# Mutating a minibinder against shikimate kinase

The target was shikimate kinase from Bacillota.

Target sequence: MSSIVLIGFMGAGKTTVGKELVKKGFELIDTDAYIEACEKMSISDIFVQKGEDYFRQAETKALKTLLVQDKQFVISCGGGMPLREENRKLLKKLGMVVYLRIQPETVLARLKGDTTRPLLKGDDSGERVRTLMKQREAHYLSGADFVLDVDQKTSGELAEEIFKEF

Starting minibinder: METEVVKELKPNPLLPGIEFRVYQRKDGKWIALIFLGDKMPMAAVEFPPGDEPPTEEQAFEKALQ

A model of the two together, with the target as the first chain:
Amino acid sequence: MSSIVLIGFMGAGKTTVGKELVKKGFELIDTDAYIEACEKMSISDIFVQKGEDYFRQAETKALKTLLVQDKQFVISCGGGMPLREENRKLLKKLGMVVYLRIQPETVLARLKGDTTRPLLKGDDSGERVRTLMKQREAHYLSGADFVLDVDQKTSGELAEEIFKEF
Amino acid sequence: METEVVKELKPNPLLPGIEFRVYQRKDGKWIALIFLGDKMPMAAVEFPPGDEPPTEEQAFEKALQ
């Protein structure tokens, strides 16, 4: 059975859209939560104690495990999942890969919480976030079957569009 | 073990919602985590042993490589 796979940068609404799809009869898997359960460690502790390579291997193992189950899910992927070519191939074998694309300005606005003072052009942290998002977008695009811009749509609207394409 | 954490630092970040954490393992290596309003790190990077912890700028620069 074919799954729906949600990829994108953190803050794009992957889990929220996934929950809307549960209302349409899908079962939701959050890959980060799945890995935490398997390792009995938080993601942060895995990175600190075992390293990034270990975590990336755990991500690939999770995808392989889901493939052999041959069940239909909505899979909400951690933001780093599509960065490896091996994972992008596994995701496409799992089902329809949807890239939930969020604008950097939307992410940065959510971080500030207070909209009275926008980020200044010379604010290195905001520019660093923009640069990282741009660098990651090539991987998300390469792994995606369908791109959906999220910034002015509700999670319900996004889920409806995904369901129509599935 | 050499991967055991012996030091943890939480420098003040430049922006609200960005959290920067730095750890040093027993083997002397530094691990830097950057969080963007989520419990999941946006970036995780390693640095070689040294007397000074990496800065937020250094962590971002390495994450972009």

All structures and outcomes here were predicted computationally, and none was confirmed by experiment.

## Round 1

Binder Arg25, on strand 2, was mutated to Glu; the arginine had hydrogen-bonded to the backbone of target Val48. The predicted effect on binding was negative, so the starting design remained the reference, the best design so far. Glu25 only grazed Val48. Elsewhere, binder Arg21 gained a hydrogen bond to target Ser44, and binder Asp38 came near the like-charged target Asp32. Unfavorable electrostatics may have mattered more than the lost bond.

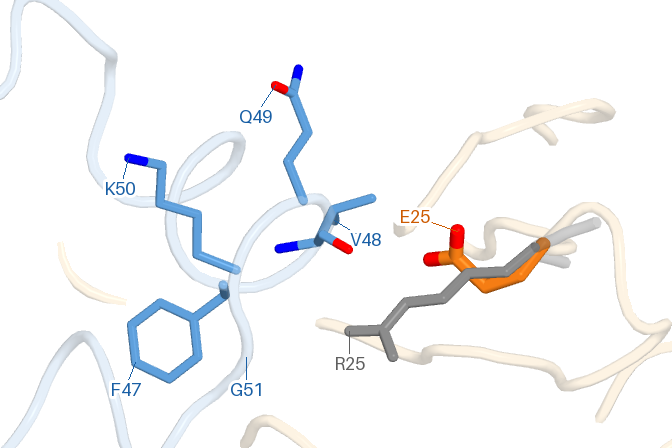
Arg25 (gray) to Glu (orange), with target Phe47, Val48 and Gln49 in blue. Each close-up shows one of several predicted models, with close polar atoms joined by dashes; the text counts only contacts that most of the models share.

## Round 2

Leu64 to Trp changed a binder helix residue that lay against target Thr131 and Leu132 and hydrogen-bonded through its backbone to Gln135. The takeaway was that predicted binding deteriorated, and the mutation was dropped. Trp64 touched only Gln135, suggesting that the indole was too bulky for the space leucine had occupied.

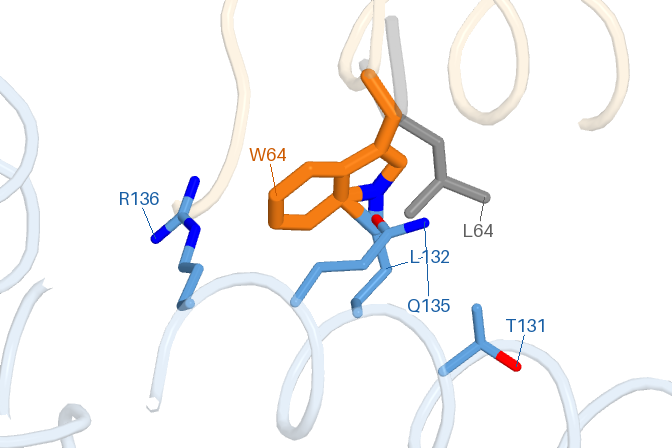
Leu64 to Trp, beside target Thr131, Leu132 and Gln135.

## Round 3

Pro41 to Leu altered a binder loop residue resting on target Phe47. The variant was predicted to be about as able to bind as the reference and was not kept. Leu41 retained Phe47 and reached target Ser44, while binder Met40 traded target Asp32 for Met10. Either nonpolar side chain apparently covered the aromatic ring adequately.

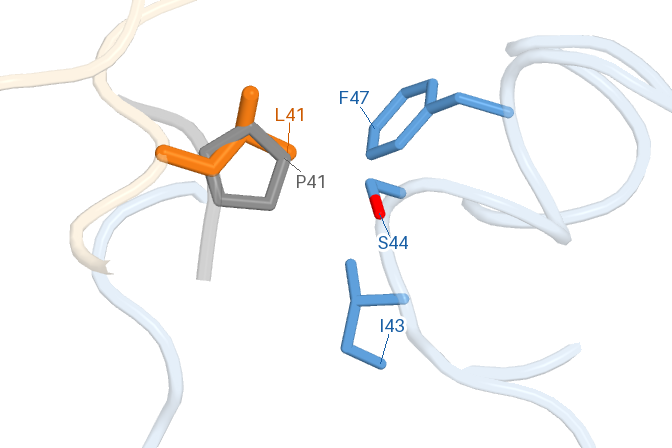
Pro41 to Leu, with target Ile43, Ser44 and Phe47.

## Round 4

The binder received Leu33 to Val, Pro41 to Ser and Met42 to Tyr. On the target, Leu33 had touched Ser44 and Val48, Pro41 had touched Phe47, and Met42 had nestled among Phe9, Met10 and Leu132, its backbone hydrogen-bonded to Arg136. Following these mutations, the target was expected to be bound far worse than by the reference, which stood. No reliable pose emerged. Several nonpolar contacts may have been disrupted together, but no single mutation could be blamed.

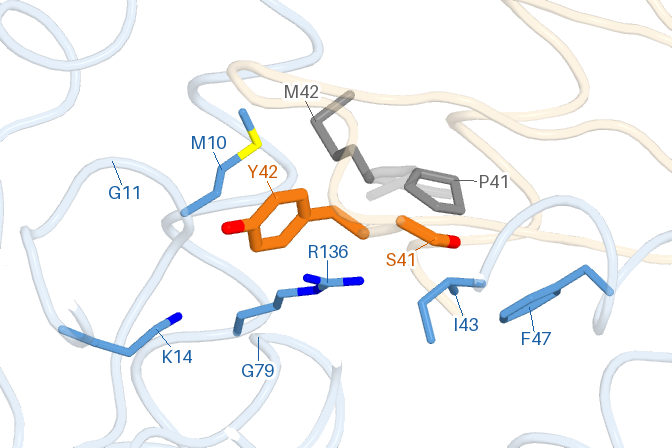
Met42 to Tyr and Pro41 to Ser, with target Met10, Phe47 and Arg136.

## Round 5

Leu36 to Phe enlarged a binder loop residue seated among target Phe9, Met10, Leu111 and Val129. In the model, the binder appeared no better or worse at binding, so leucine stayed. Phe36 kept those partners and added Leu132, while binder Met42 lost target Met10. This hydrophobic patch seemed to accommodate a ring without rewarding it.

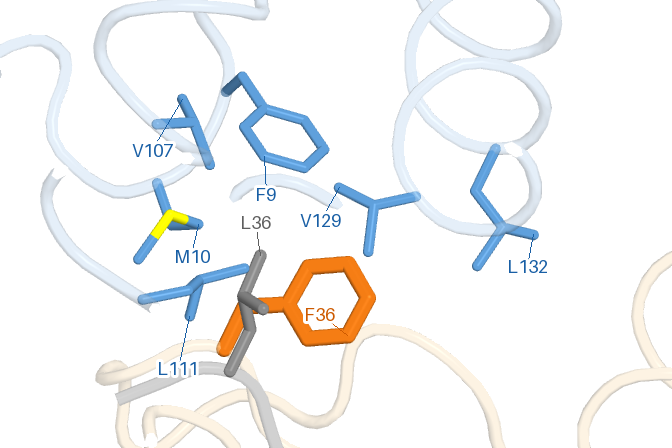
Leu36 to Phe, among target Phe9, Met10, Leu111, Val129 and Leu132.

## Round 6

Leu15 to Asp put a charge where a binder loop touched target Leu119 and Ser125. Carrying it, the binder formed a predicted interaction that roughly matched that of the reference, and the mutation was set aside. Asp15 kept only Ser125, so the Leu119 contact probably contributed little.

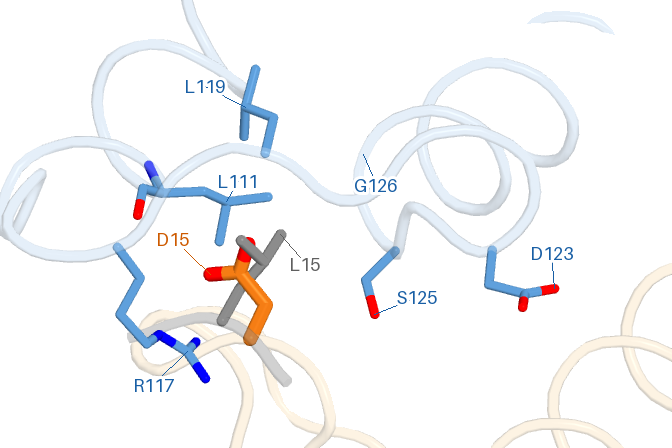
Leu15 to Asp, near target Leu119 and Ser125.

## Round 7

Leu33 to Asn and Phe60 to Gln were made together. Binder Leu33, on strand 3, had contacted target Ser44 and Val48, and Phe60, on the binder helix, had covered target Arg128 and Val129. The computed effect on binding was strongly negative, and both were discarded. The binder could not be placed with confidence. Polar amides plausibly made poor substitutes for nonpolar surface, though their separate effects were unresolved.

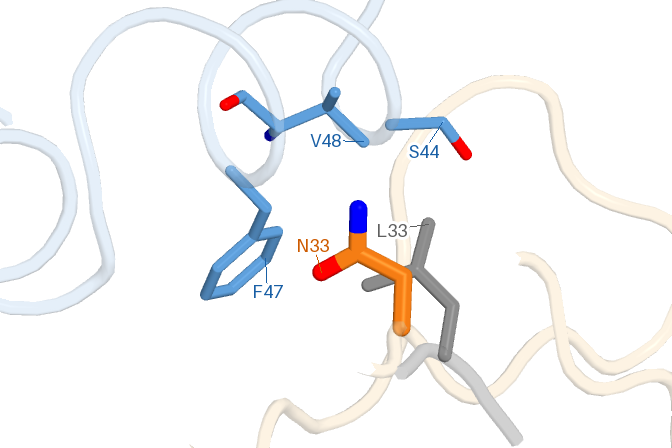
Leu33 to Asn, overlaid on the earlier design's pose beside target Ser44, Phe47 and Val48.

## Round 8

Met42 to Leu changed the binder's strand 4 where it met target Phe9, Met10 and Leu132 and hydrogen-bonded through its backbone to Arg136. The takeaway was that predicted binding improved, and this variant became the reference. Leu42 made the same contacts, so these did not explain the gain. A branched, less flexible side chain may have fitted the patch at a lower entropic cost.

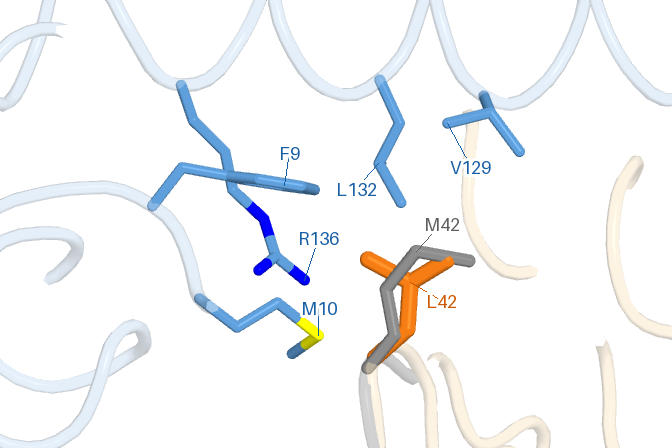
Met42 to Leu, with target Phe9, Met10, Leu132 and Arg136.

## Round 9

Arg25 to Leu replaced the binder side chain that hydrogen-bonded to the backbone of target Val48. The variant was predicted to be about as able to bind as the reference, and arginine stayed. Leu25 scarcely reached Val48. The bond therefore looked dispensable, which pointed to negative charge as glutamate's likelier problem in round 1.

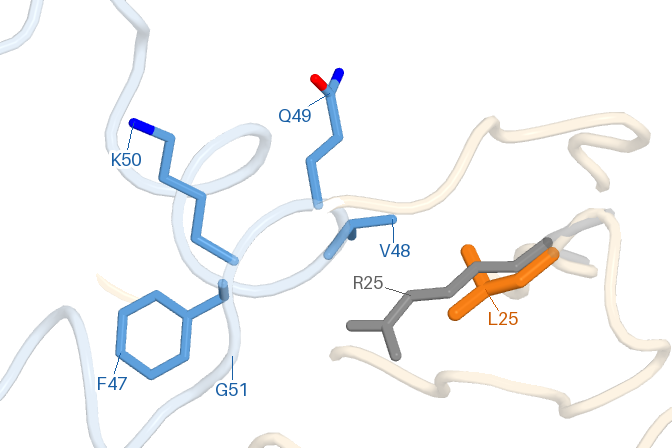
Arg25 to Leu, beside target Val48 and Gln49.

## Round 10

This round combined Leu14 to Tyr, Ala44 to Tyr and Glu56 to Thr. Binder Leu14 and Glu56 had only brushed target Ser125, while binder Ala44 sat on target Phe47. Following these mutations, the target was expected to be bound about as well as by the reference, so none was kept. Tyr14 reached target Leu120, Tyr44 added target Glu52, and Thr56 had no stable partner. Binder Phe60 lost target Val129, perhaps offsetting the additions.

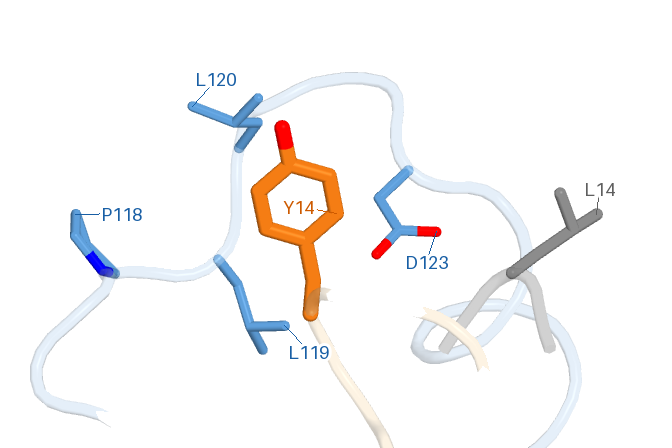
Leu14 to Tyr, with the old binder overlaid on the new pose near target Leu119 and Leu120.

## Round 11

The binder took Leu36 to Glu, Lys39 to Trp and Leu64 to Ile. On the target, Leu36 had touched Phe9, Met10 and Leu111, Lys39 had formed a salt bridge with Glu36, and Leu64 had engaged Thr131, Leu132 and Gln135. In the model, the binder appeared far worse at binding, and the reference stood. There was no dependable pose to inspect. A carboxylate in the hydrophobic patch was a plausible cause, but so was the removed salt bridge or the reshaped helix residue.

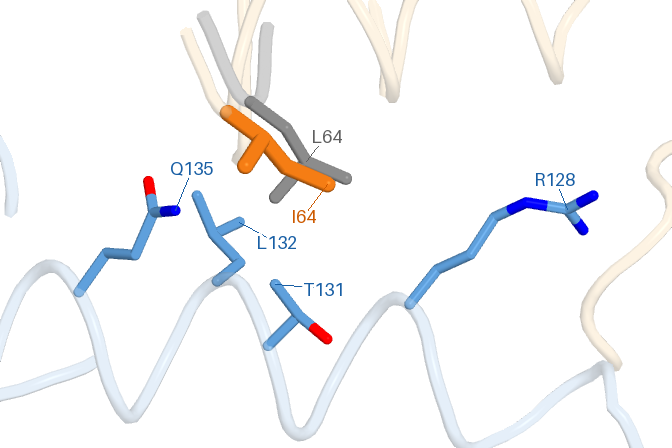
Leu64 to Ile, near target Thr131, Leu132 and Gln135.

## Round 12

Glu4 to Asp, Met40 to Gln and Pro48 to Asp all fell in binder loops. Only Met40 had steady contacts, with target Ile43, Phe47 and Phe55. Carrying these mutations, the binder formed a stronger predicted interaction than the reference did, and all three were carried forward.

Gln40 hydrogen-bonded to target Asp32, Arg56, Glu59 and the Gly80 backbone while still touching Phe55. Neither new aspartate engaged the target, and binder Leu36 and Leu42 both lost target Phe9. An amide can both donate and accept hydrogen bonds, which probably suited this site of mixed charge, although Gln40 was not introduced alone.

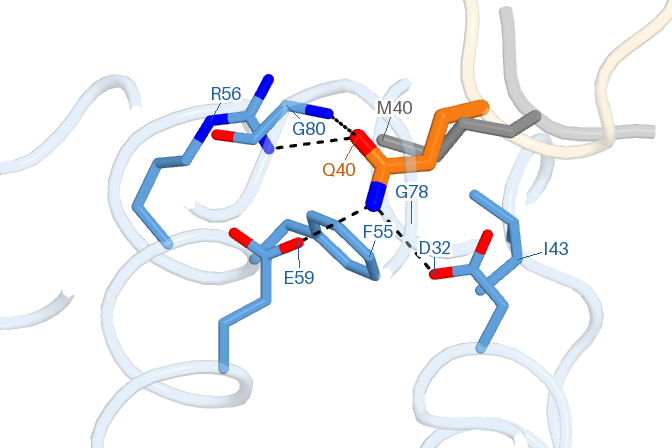
Met40 to Gln, among target Asp32, Phe55, Arg56, Glu59 and Gly80.

## Round 13

Leu14 to Gly removed a binder loop side chain that skimmed target Ser125. The predicted effect on binding was neutral, and leucine was retained. Gly14 made no lasting contact. Together with the tyrosine variant in round 10, this suggested that the position contributed little.

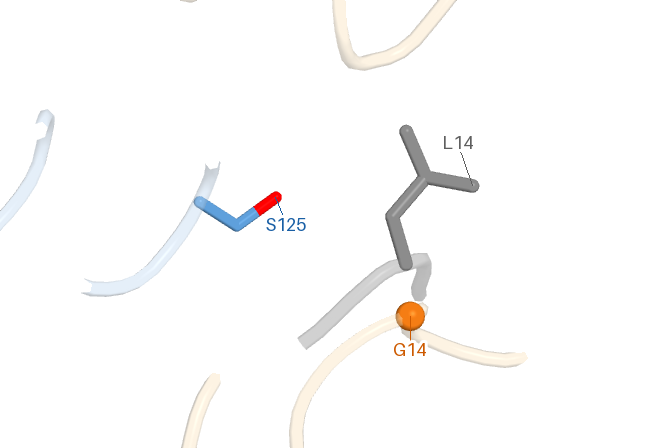
Leu14 to Gly, near target Ser125.

## Round 14

Pro11 to Lys, on binder strand 1, was paired with Pro53 to Leu, in a loop. Neither proline had steadily touched the target. The takeaway was that modelled binding improved, making this the new reference.

The new residues also lacked target contacts. Elsewhere, binder Asp4 met target Val48, binder Asn12 hydrogen-bonded to target Ser125, and binder Leu15 reached target Leu111, while some other contacts lapsed. Replacing the prolines may have let the backbone settle differently, but neither mutation could be credited alone.

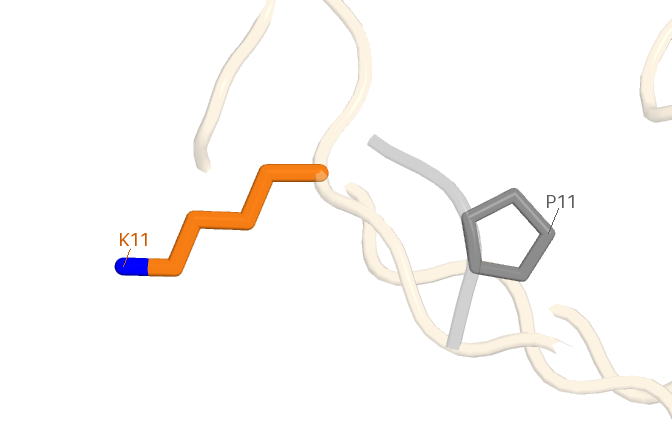
Pro11 to Lys, with the old binder overlaid on the new pose and no target residue close enough to draw.

## Round 15

The binder mutations were Asp4 to Phe, Leu36 to Lys and Glu57 to Leu. On the target, Asp4 had touched Val48, Leu36 had sat among Phe9, Met10, Leu111 and Val129, and Glu57 had formed a salt bridge with Arg128. Following these changes, the target was expected to be bound far worse, and the reference was kept.

Phe4 had no steady partner, and Leu57 hardly reached Arg128. Lys36 left the hydrophobic patch for target Met133 and a salt bridge with Glu105. That pairing apparently could not repay the combined losses.

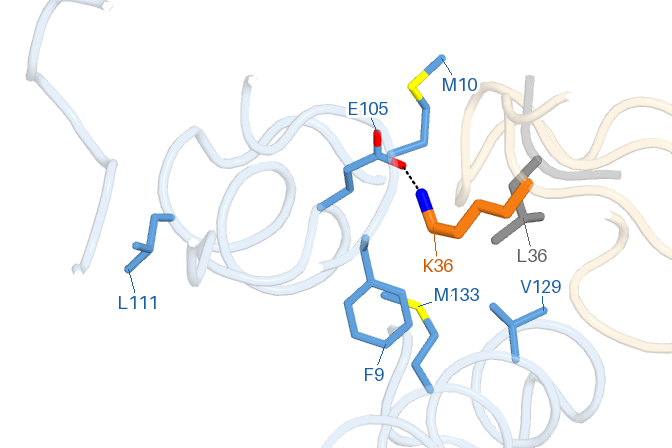
Leu36 to Lys, with target Phe9, Met10, Glu105 and Met133.

## Round 16

Met1 to Trp accompanied Pro16 to Leu. Binder Met1 had no regular partner, and Pro16, in a binder loop, leaned on target Lys112. In the model, the pair appeared to leave the binder worse at binding, and it was dropped. Trp1 stayed unengaged and Leu16 added target Leu111, but the contacts gained in round 14 disappeared. Proline may have held this loop in a useful shape, though an effect of Trp1 could not be excluded.

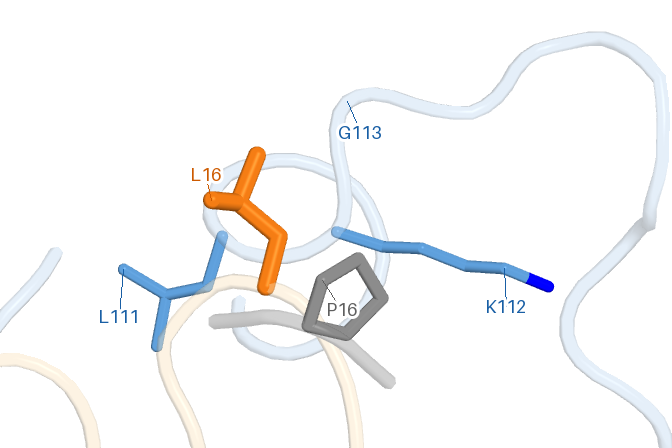
Pro16 to Leu, beside target Leu111 and Lys112.

## Round 17

Arg25 to Asp, Gln40 to Asp and Pro41 to Ser were combined in the binder. On the target, Arg25 had bonded to the Val48 backbone, Gln40 had bonded to Asp32, Arg56, Glu59 and Gly80, and Pro41 had rested on Phe47. Carrying these mutations, the binder formed a far weaker predicted interaction than the reference did, and none was kept. The pose was too uncertain to read. Added negative charge was one suspect, as was Ser41, shared with round 4.

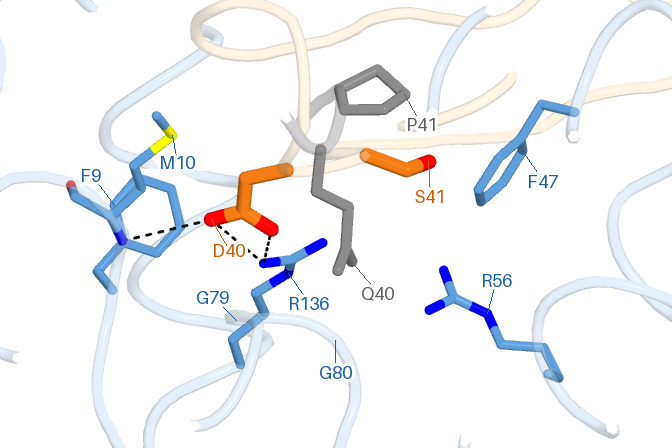
Gln40 to Asp and Pro41 to Ser, with target Phe47, Arg56 and Gly80.

## Round 18

Ile18 to Gly removed a side chain on binder strand 2 that contacted target Leu111. The predicted effect on binding was negative, so isoleucine stayed. Gly18 lost that contact, and the round 14 gains again vanished. Isoleucine probably both covered Leu111 and braced the neighboring binder loop.

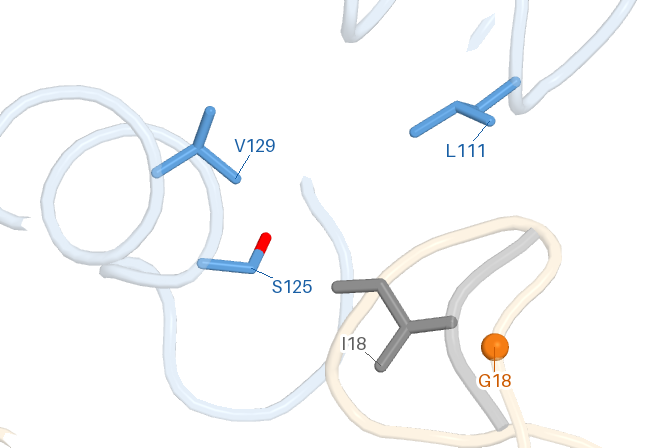
Ile18 to Gly, near target Leu111, Ser125 and Val129.

## Round 19

Gln40 to Asp was made alone. Besides its hydrogen bonds to target Asp32, Arg56, Glu59 and Gly80, this binder glutamine had touched target Ile43, Phe47 and Phe55. The takeaway was that predicted binding deteriorated sharply, and the reference stood.

Asp40 formed a salt bridge with Arg56 and kept the Gly80 bond, but sat close to the like-charged Glu59. Binder Leu36 also lost target Phe9 and Met10. A shorter side chain that repels acidic neighbors and cannot donate hydrogen bonds to them seemed poorly matched to this site, and might alone have explained round 17.

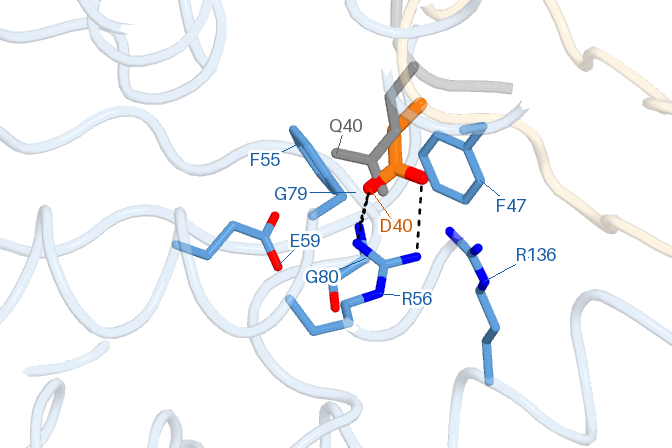
Gln40 to Asp, among target Arg56, Glu59 and Gly80.

## The final design

The best design was the round 14 variant, predicted to bind far better than the start. It carried Glu4 to Asp, Pro11 to Lys, Met40 to Gln, Met42 to Leu, Pro48 to Asp and Pro53 to Leu.

Final sequence: METDVVKELKKNPLLPGIEFRVYQRKDGKWIALIFLGDKQPLAAVEFDPGDELPTEEQAFEKALQ

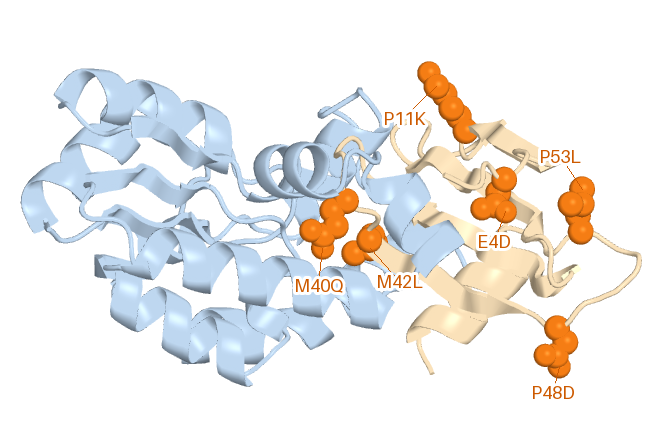
The final complex, with the target pale blue, the binder pale orange and side chains that differ from the start as orange spheres.

## What the target wanted from a binder

The predictions favored nonpolar side chains against target Phe9, Met10, Leu111, Val129 and Leu132: leucine or phenylalanine at binder position 36, leucine at 42 and isoleucine at 18. Binder Phe60 and Leu64 covered the target helix around Arg128 and Leu132, while binder Leu33 and Pro41 covered target Val48 and Phe47. At binder position 40, the best designs used a neutral amide to link target Asp32, Arg56 and Glu59. They also kept salt bridges from binder Lys39 and Glu57 to target Glu36 and Arg128, respectively, though neither was tested alone.

Binder positions 14 and 15 were tolerant, and replacing prolines 11 and 53 together helped without direct contact. The predictions disfavored Asp40, Glu25, Trp64 and Gly18 in the binder individually. They also disfavored combinations that put a charge at 36, polar residues at 33 and 60, serine at 41 or leucine at 16.